Recognition of a helix and loop surface by a nanobody

A surface that mixes leucines and prolines with serines and arginines poses a chemical problem: a partner must cover the hydrocarbon without leaving nearby polar groups cut off from water and unpaired. The site considered here, two helical stretches and their adjoining loops, is such a surface. It belongs to a Streptomycetaceae protein containing a bifunctional DNA primase/polymerase N-terminal domain.

Target sequence: MADSSRAISWLLRAAPVPGSTLAEWNGRPDGSAELAVGVIWDVVRAELELGLEALDRLRLAGLAGPALCAVAERLVSVLVPVGTADSWSPAIAGVTTAGRGHPLRVPVPRVCHGPYHWLIPPDGSGYLTDPKRLRSALRHAQRVYATAVQAG

Starting nanobody (VHH): QVQLVESGGGSVQAGGSLRLSCAASGVTVSDYDVGWFRQAPGKQREFVAAINLRGGSLYYADSVKGRFTITRDNAKNTMYLQMDSLKPEDTAVYYCNAFQFIGDGEFELYWGQGTQVTVSS

In silico complex, binder last:
Amino acid sequence: MADSSRAISWLLRAAPVPGSTLAEWNGRPDGSAELAVGVIWDVVRAELELGLEALDRLRLAGLAGPALCAVAERLVSVLVPVGTADSWSPAIAGVTTAGRGHPLRVPVPRVCHGPYHWLIPPDGSGYLTDPKRLRSALRHAQRVYATAVQAG
Amino acid sequence: QVQLVESGGGSVQAGGSLRLSCAASGVTVSDYDVGWFRQAPGKQREFVAAINLRGGSLYYADSVKGRFTITRDNAKNTMYLQMDSLKPEDTAVYYCNAFQFIGDGEFELYWGQGTQVTVSS
């Protein structure tokens, strides 16, 4: 099945003007477009190594939702329920959040490499990573890297 | 059979005005998000203005805010783009479109054939 059509339709629900998003995805060489954060999902952004470790842990448990990479920024963006940015406390070093009023540059679902690409693409189901489990995974990843840095 | 037909394009001097029309058949304009896009030669098609179905919210590209006005006339099944204070940078083929989510995981997107707007300095 072309999961792309369901995933595209789902992402378009975050687009103020869906036709503009479709045109941008088709026209840009990197296959990316800006979507509005805080409409159907919020974003948790982690430094690359931290985010990848957290996602690996969640993926092995079958709990990871859509997540993308911004290569130049060295960031992993994890899609989470609306409201997560408002309730994200306490702060985790190397982690920020974004809610309503912020854009996110998002590749079309089939893009799995390049400047902006999906690590775990959406499938159109609407599943999102649970914020409490994401916080736990990120805190565990911090301990792993803090221990590794100290050891050498 | 769905058709969107643009009209009202033409040549005008900088500072002038044009009004574009997009007549729809085979769809009821009030059931769709409707919008205007433009494409200059060798460039990507870019967003100009839109009316979203829910709430009737209006959106404009930054480059046209305050100069262009999108409206629709549901009785005539037609949408319009009033373009004032035109600049040479506005020269492009202008397209109207209609977008609607249909069911879970699908959408309809229709485009017109375009109308040329040329703004001379």
């Amino acid at each position: 099945m072309a999961d792309s059509s369901r995933a595209i339709s789902w992402l378009l629900r975050a687009a103020p003007v869906p036709g503009s998003t479709l045109a941008e995805w088709n026209g840009r060489p990197d296959g990316s477009a800006e979507l509005a954060v805080g409409v159907i999902w919020d974003v948790v952004r982690a430094e690359l190594e931290l985010g990848l470790e957290a996602l690996d842990r969640l993926r092995l448990a079958g709990l990871a939702g859509p997540a993308l990479c911004a290569v130049a920024e060295r960031l992993v963006s994890v899609l989470v329920p609306v409201g997560t940015a408002d309730s994200w406390s306490p702060a985790i070093a190397g982690v920020t959040t974004a809610g309503r009023g912020h854009p996110l540059r998002v590749p079309v679902p089939r893009v799995c490499h390049g400047p902006y690409h999906w690590l775990i693409p959406p499938d159109g189901s609407g599943y999102l990573t649970d914020p409490k489990r994401l916080r736990s995974a990120l805190r565990h990843a911090q301990r792993v890297y803090a221990t590794a840095v100290q050891a050498g | 059979q769905v058709q969107l037909v643009e009209s009202g394009g033409g040549s005008v001097q900088a500072g002038g005005s044009l009004r574009l029309s997009c007549a729809a058949s085979g769809v009821t304009v009030s059931d769709y998000d409707v919008g205007w896009f433009r494409q200059a030669p060798g460039k990507q098609r870019e967003f100009v203005a839109a009316i979203n179905l829910r709430g009737g919210s209006l959106y404009y590209a930054d480059s046209v805010k305050g100069r262009f006005t999108i409206t629709r006339d549901n009785a005539k099944n037609t949408m319009y783009l009033q373009m004032d204070s035109l600049k040479p940078e506005d020269t492009a083929v202008y397209y109207c479109n209609a977008f609607q989510f249909i069911g879970d995981g699908e959408f309809e997107l229709y485009w017109g054939q375009g109308t040329q707007v040329t703004v001379s300095s």

All complexes described here are computed models, and the binding outcomes drawn from them are predictions, not measurements. Residues are numbered sequentially along each chain, without an antibody numbering scheme.

In the starting model, the binder's CDR3 lays F99, F101 and F107 around target L12. CDR2 meets the target loop at P16 and V17, while the framework reaches target V17, G19, S20 and G27. Each mutant is made from, and compared with, the best design so far, called the incumbent.

The first mutant, N52L, replaces a CDR2 asparagine that hydrogen-bonds to the backbone of target P16. With N52L in place, predicted binding falls sharply, and the starting design remains the incumbent. The mutant has no reliable placement on the target. Leucine is close to asparagine in size but has no side-chain donor, so the likely cost is an unpaired target backbone group.

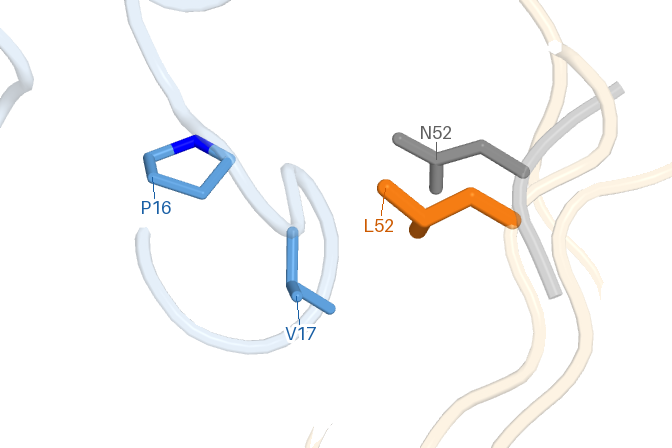
N52L is shown beside target P16 and V17, with the old side chain gray, the new one orange and target residues blue. Each close-up shows one of several predicted models, with close polar atoms joined by dashes; the text goes by what most predictions agree on, which may be fewer bonds.

G105E changes a CDR3 glycine that only grazes target S5, R6 and S9. This variant is predicted to be affinity-enhancing and becomes the incumbent. The glutamate lies against target R6 and forms a salt bridge with it, while binder F101 gains contact with target P18. Pairing an acid with the arginine at the edge of the site plausibly explains the gain.

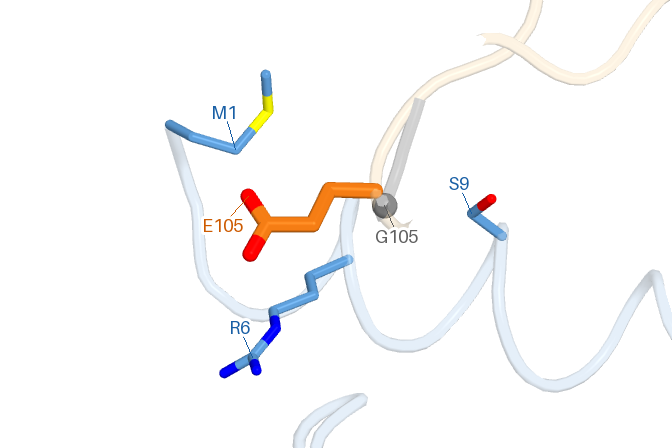
G105E is shown with target M1, R6 and S9.

F99M/E105D/F107I shortens that acid and replaces two CDR3 rings: F99, which rests on target L12, P18 and L22, and F107, which covers target I8, S9, L12 and L22. Following these changes, the binder is expected to bind far more weakly, and the mutant is dropped. Its position on the target is uncertain. Loss of the broad aromatic faces is a reasonable suspect, although no change is isolated.

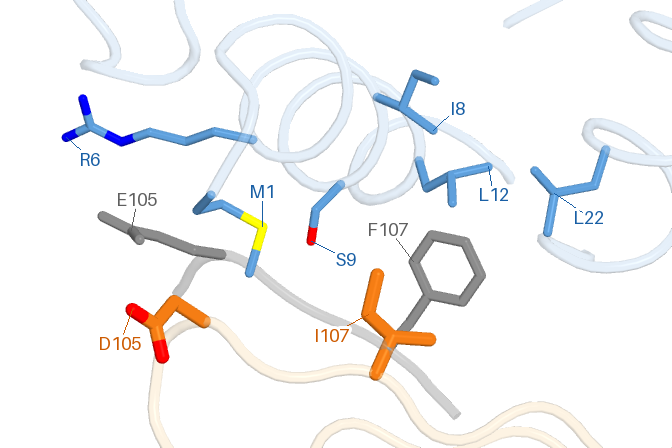
F107I and E105D are overlaid on the incumbent's pose near target R6, I8, L12 and L22.

F99L alters only the ring touching target L12, P18 and L22. Relative to the incumbent, it is predicted to bind far worse and is discarded. No dependable complex emerges. Since leucine is also nonpolar, hydrophobicity alone appears insufficient here; the reach or flat shape of phenylalanine probably matters.

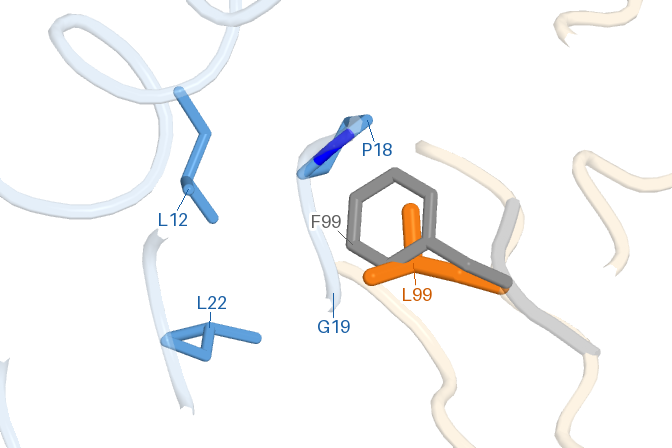
F99L is shown with target L12, P18, G19 and L22.

F99Y/E106D/F107L changes two of the rings that meet target L12 and L22, together with a CDR3 glutamate that brushes target S9. With these in place, modelled binding falls steeply, and the incumbent stays. The new contacts cannot be trusted. A hydroxyl in nonpolar surroundings at binder position 99, a smaller side chain at 107, or both could be responsible.

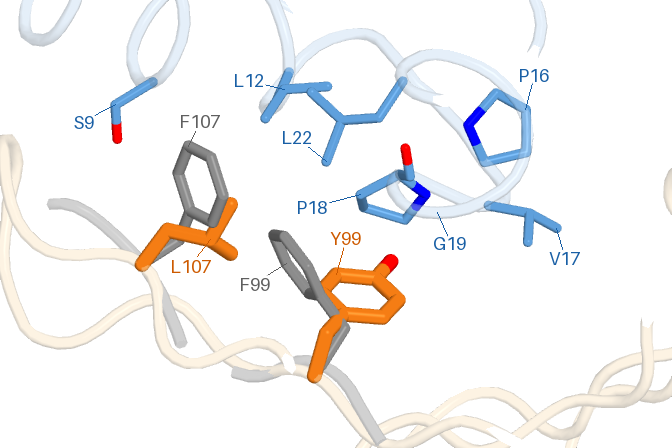
F99Y and F107L are overlaid on the incumbent's pose near target S9, L12, P18 and L22.

Y59R/F99D/L109V replaces the CDR2 tyrosine lying on target P16 and V17, the ring at 99, and a CDR3 leucine at the fringe of target L22. The variant is predicted to be strongly affinity-lowering and is set aside. It adopts no well-defined binding geometry. Putting charges where rings met hydrocarbon would be expected to carry a desolvation cost, though the contributions cannot be separated.

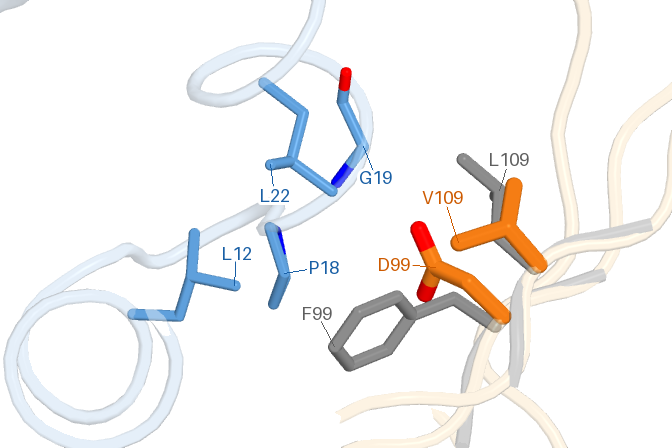
F99D and L109V are overlaid on the incumbent's pose near target L12, P18 and L22.

R54S/E105D/E106S changes a CDR2 arginine with no persistent target contact, the acid paired with target R6, and the glutamate near target S9. Following these changes, the binder is predicted to bind about as strongly as before, so the incumbent is kept. Binder D105 preserves the salt bridge, S106 still skims target S9, and S54 makes no lasting contact. Either acid apparently serves at 105.

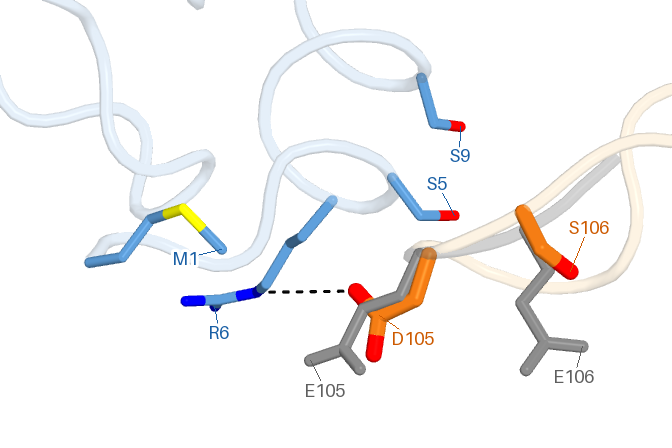
E105D and E106S are shown with target S5, R6 and S9.

Y59G/F99V/F101G exchanges the tyrosine over target P16 and V17, the ring at 99, and the CDR3 phenylalanine against target L12, R13 and P18. Relative to the incumbent, its computed binding is far worse, and it is not retained. The model cannot place it with confidence. The three changes together probably remove too much nonpolar surface.

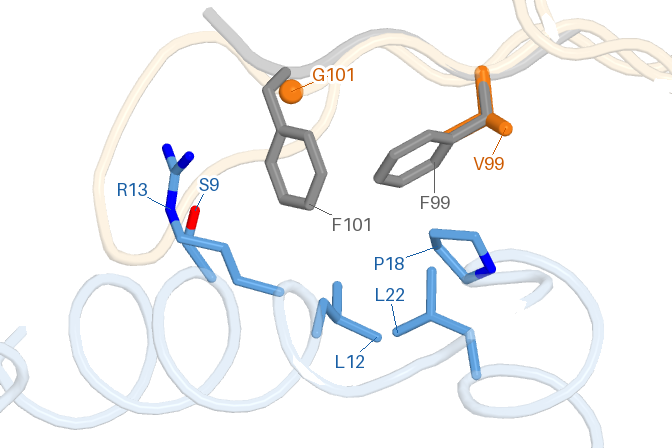
F99V and F101G are overlaid on the incumbent's pose near target L12, R13, P18 and L22.

D104R/E105D/F107Y reverses a CDR3 charge lying loosely by target S9 and R13, shortens the partner of target R6, and adds a hydroxyl to the ring on target I8, S9, L12 and L22. With these in place, predicted binding rises, and all three pass into the new incumbent. Each new residue keeps its predecessor's contacts, which leaves the gain unexplained. Tyrosine preserves the aromatic face, but no single change can be credited.

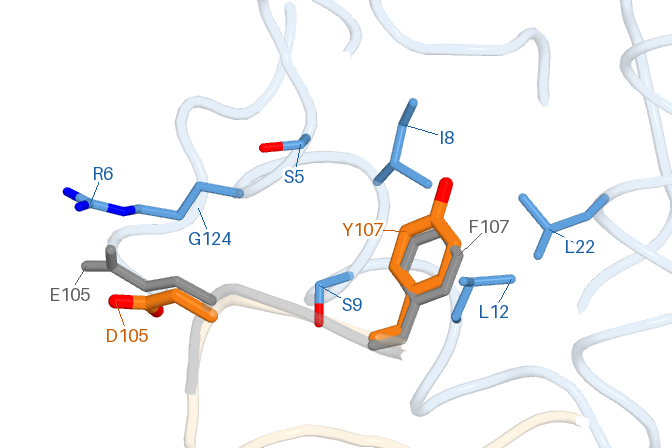
F107Y and E105D are shown with target R6, I8, S9, L12 and L22.

In this incumbent, binder R54 brushes target A15, R104 lies at the margin of target S9 and R13, and E106 hydrogen-bonds through its backbone to target S9. R54S/R104G/E106S changes all three. The variant is predicted to be affinity-lowering and is rejected. The backbone bond and the light contacts at 104 survive, while the touch on A15 fades. Because R54S and E106S were tolerated in an earlier combination, suspicion falls on R104G, perhaps through lost charge or added loop flexibility.

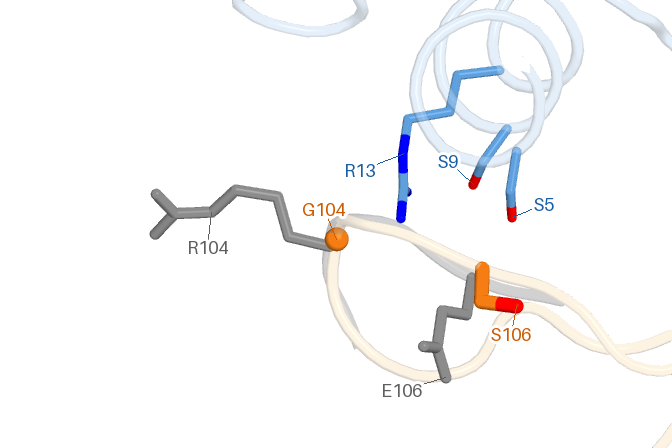
R104G and E106S are shown with target S5, S9 and R13.

Y107I puts a branched aliphatic side chain in place of the ring spanning target I8, S9, L12 and L22. Following this change, the binder is expected to bind much more weakly, and tyrosine stays. Isoleucine holds only target L12, and binder L109 loses its packing against target L22. The ring seems both to bridge the two helices and to support a neighbouring contact.

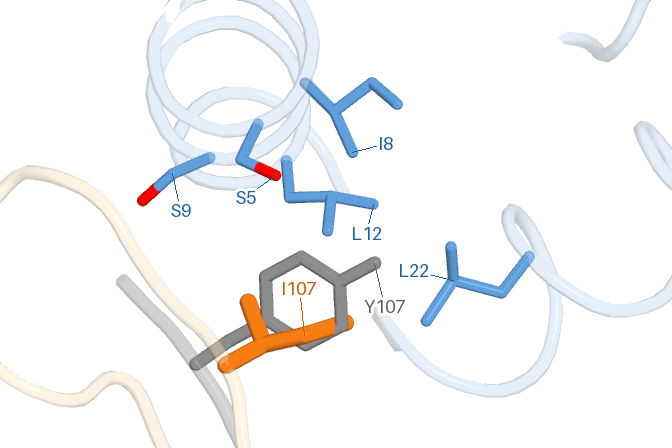
Y107I is shown with target I8, S9, L12 and L22.

N52R/R104K/E106G changes the asparagine bonded to the backbone of target P16, the arginine near target S9 and R13, and the glutamate whose backbone bonds to S9. Relative to the incumbent, it is predicted to bind better, and it takes over. Binder R52 hydrogen-bonds to the backbone of target A15 and P16 and lies along P16 and P18. Contacts at 104 and 106 are unaltered, as a backbone bond needs no side chain. Arginine's long reach and hydrogen-bond donors offer a plausible explanation, though N52R is not tested alone.

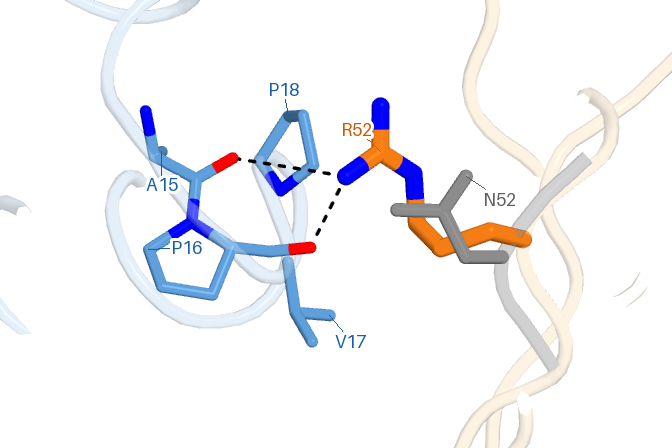
N52R is shown with target A15, P16, V17 and P18.

R52N/F101G/Y107H reverts that arginine, removes the ring on target L12, R13 and P18, and substitutes the tyrosine now resting on target I8, L12 and L22. With these in place, computed binding falls a long way, and the incumbent stands. No convincing arrangement is found. Glycine and the smaller, more polar histidine probably cover L12 poorly, and the reversion may add to the loss.

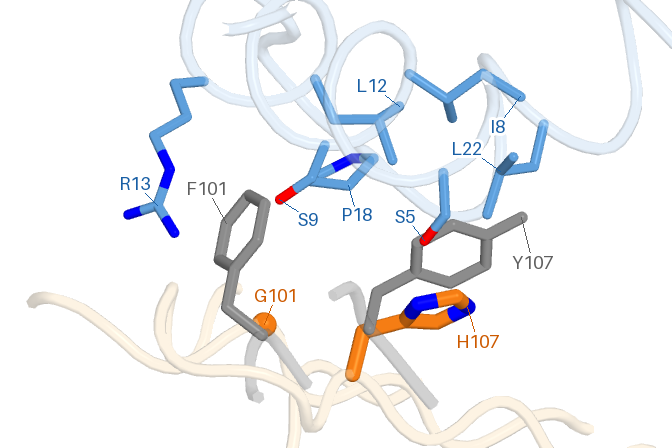
Y107H and F101G are overlaid on the incumbent's pose near target I8, L12, R13, P18 and L22.

N97E introduces an acid at the base of CDR3, where asparagine scarcely reaches target G19. The variant is predicted to be roughly affinity-preserving and is not adopted. Glutamate makes the same marginal contact, suggesting that neither side chain contributes much to recognition.

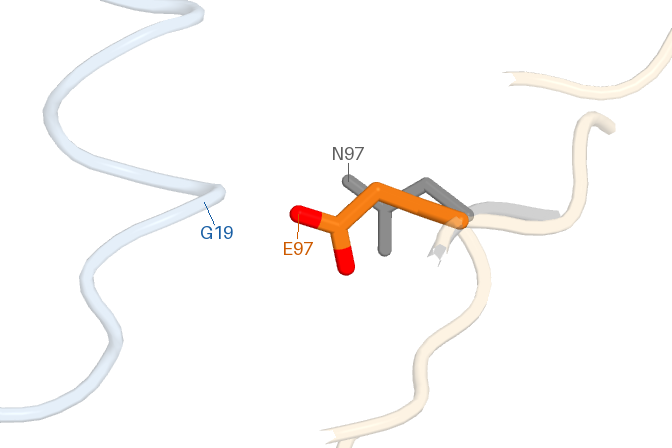
N97E is shown with target G19.

D105R/Y107N/L109I changes the acid paired with target R6, the tyrosine over target I8, L12 and L22, and the leucine against L22. Following these changes, the binder is predicted to bind far more weakly, and none is kept. Its bound geometry is unresolved. Repulsion from R6 and loss of the aromatic face are both credible causes.

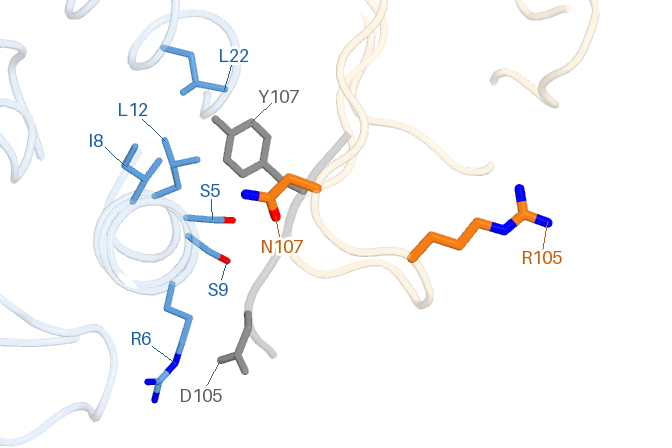
Y107N and D105R are overlaid on the incumbent's pose near target R6, I8, L12 and L22.

D33M/F101Y/D105Y alters a CDR1 aspartate that grazes target P18, the ring on target L12, R13 and P18, and the partner of target R6. Relative to the incumbent, it is expected to bind far worse and is abandoned. The model offers no trustworthy contacts. Tyrosine at 105 cannot keep the salt bridge, which may contribute, but the effects of the other two changes remain unknown.

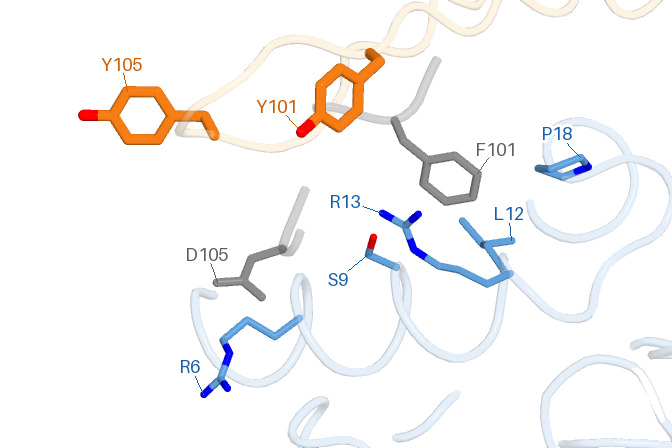
F101Y and D105Y are overlaid on the incumbent's pose near target R6, L12, R13 and P18.

F99Y/D105H/G106R changes the ring among target L12, P18 and L22, the acid at target R6, and the glycine bonded to target S9. With these in place, predicted binding drops greatly, leaving the incumbent as it is. The mutant lacks a settled orientation. Both mutants carrying F99Y fare badly, consistent with an unwelcome hydroxyl, yet each also alters another interface contact.

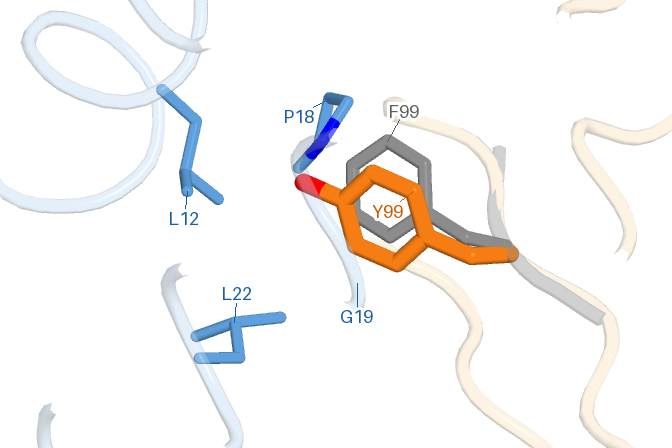
F99Y is overlaid on the incumbent's pose near target L12, P18, G19 and L22.

Y107I is now made in the background containing R52, where the tyrosine touches target I8, L12 and L22. The variant is predicted to be affinity-lowering and is not carried forward. Isoleucine reaches target S9, L12 and L22 but not I8, and binder L109 again loses its packing on L22. The penalty is milder than before, possibly because more contact survives or because R52 helps hold the complex.

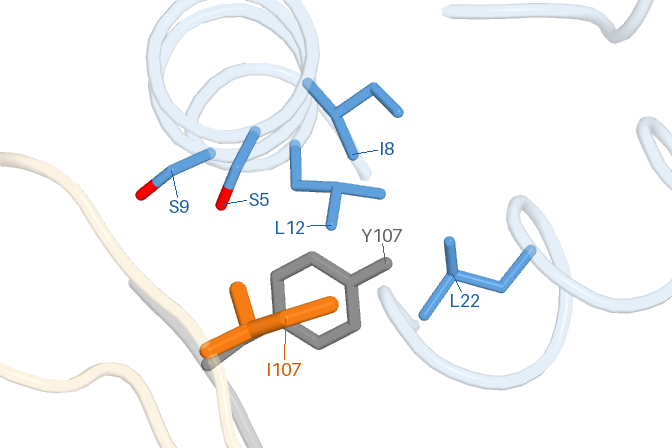
Y107I is shown among target S5, I8, S9, L12 and L22.

The best design overall is N52R/D104K/G105D/E106G/F107Y relative to the start. It is predicted to bind far better than the starting nanobody, and its interface is modelled with confidence.

Final sequence: QVQLVESGGGSVQAGGSLRLSCAASGVTVSDYDVGWFRQAPGKQREFVAAIRLRGGSLYYADSVKGRFTITRDNAKNTMYLQMDSLKPEDTAVYYCNAFQFIGKDGYELYWGQGTQVTVSS

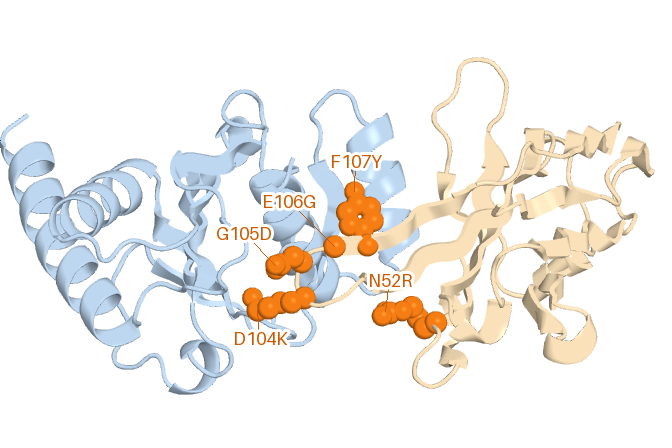
The final complex is shown with the target pale blue, the binder pale orange and side chains that differ from the start as orange spheres.

The predictions favor a binder that surrounds target L12 with aromatic rings: phenylalanine at 99 and 101, and tyrosine or phenylalanine at 107. They favor an acid of either length at 105 to meet target R6, and a hydrogen-bond donor at 52 for the target loop's backbone, with arginine in the best design. Binder F37, F47, A50, Y59, L109 and W111 extend the nonpolar contact, although none is tested alone. Binder positions 54, 97 and 106 appear more permissive, and a basic residue at 104 accompanies the best designs without a clear structural reason.

The clearest substitutions to avoid are leucine at 52 or 99 and isoleucine at 107, each of which lowers predicted binding by itself. Combinations that strip rings from the central patch or remove the acid facing target R6 are also disfavored.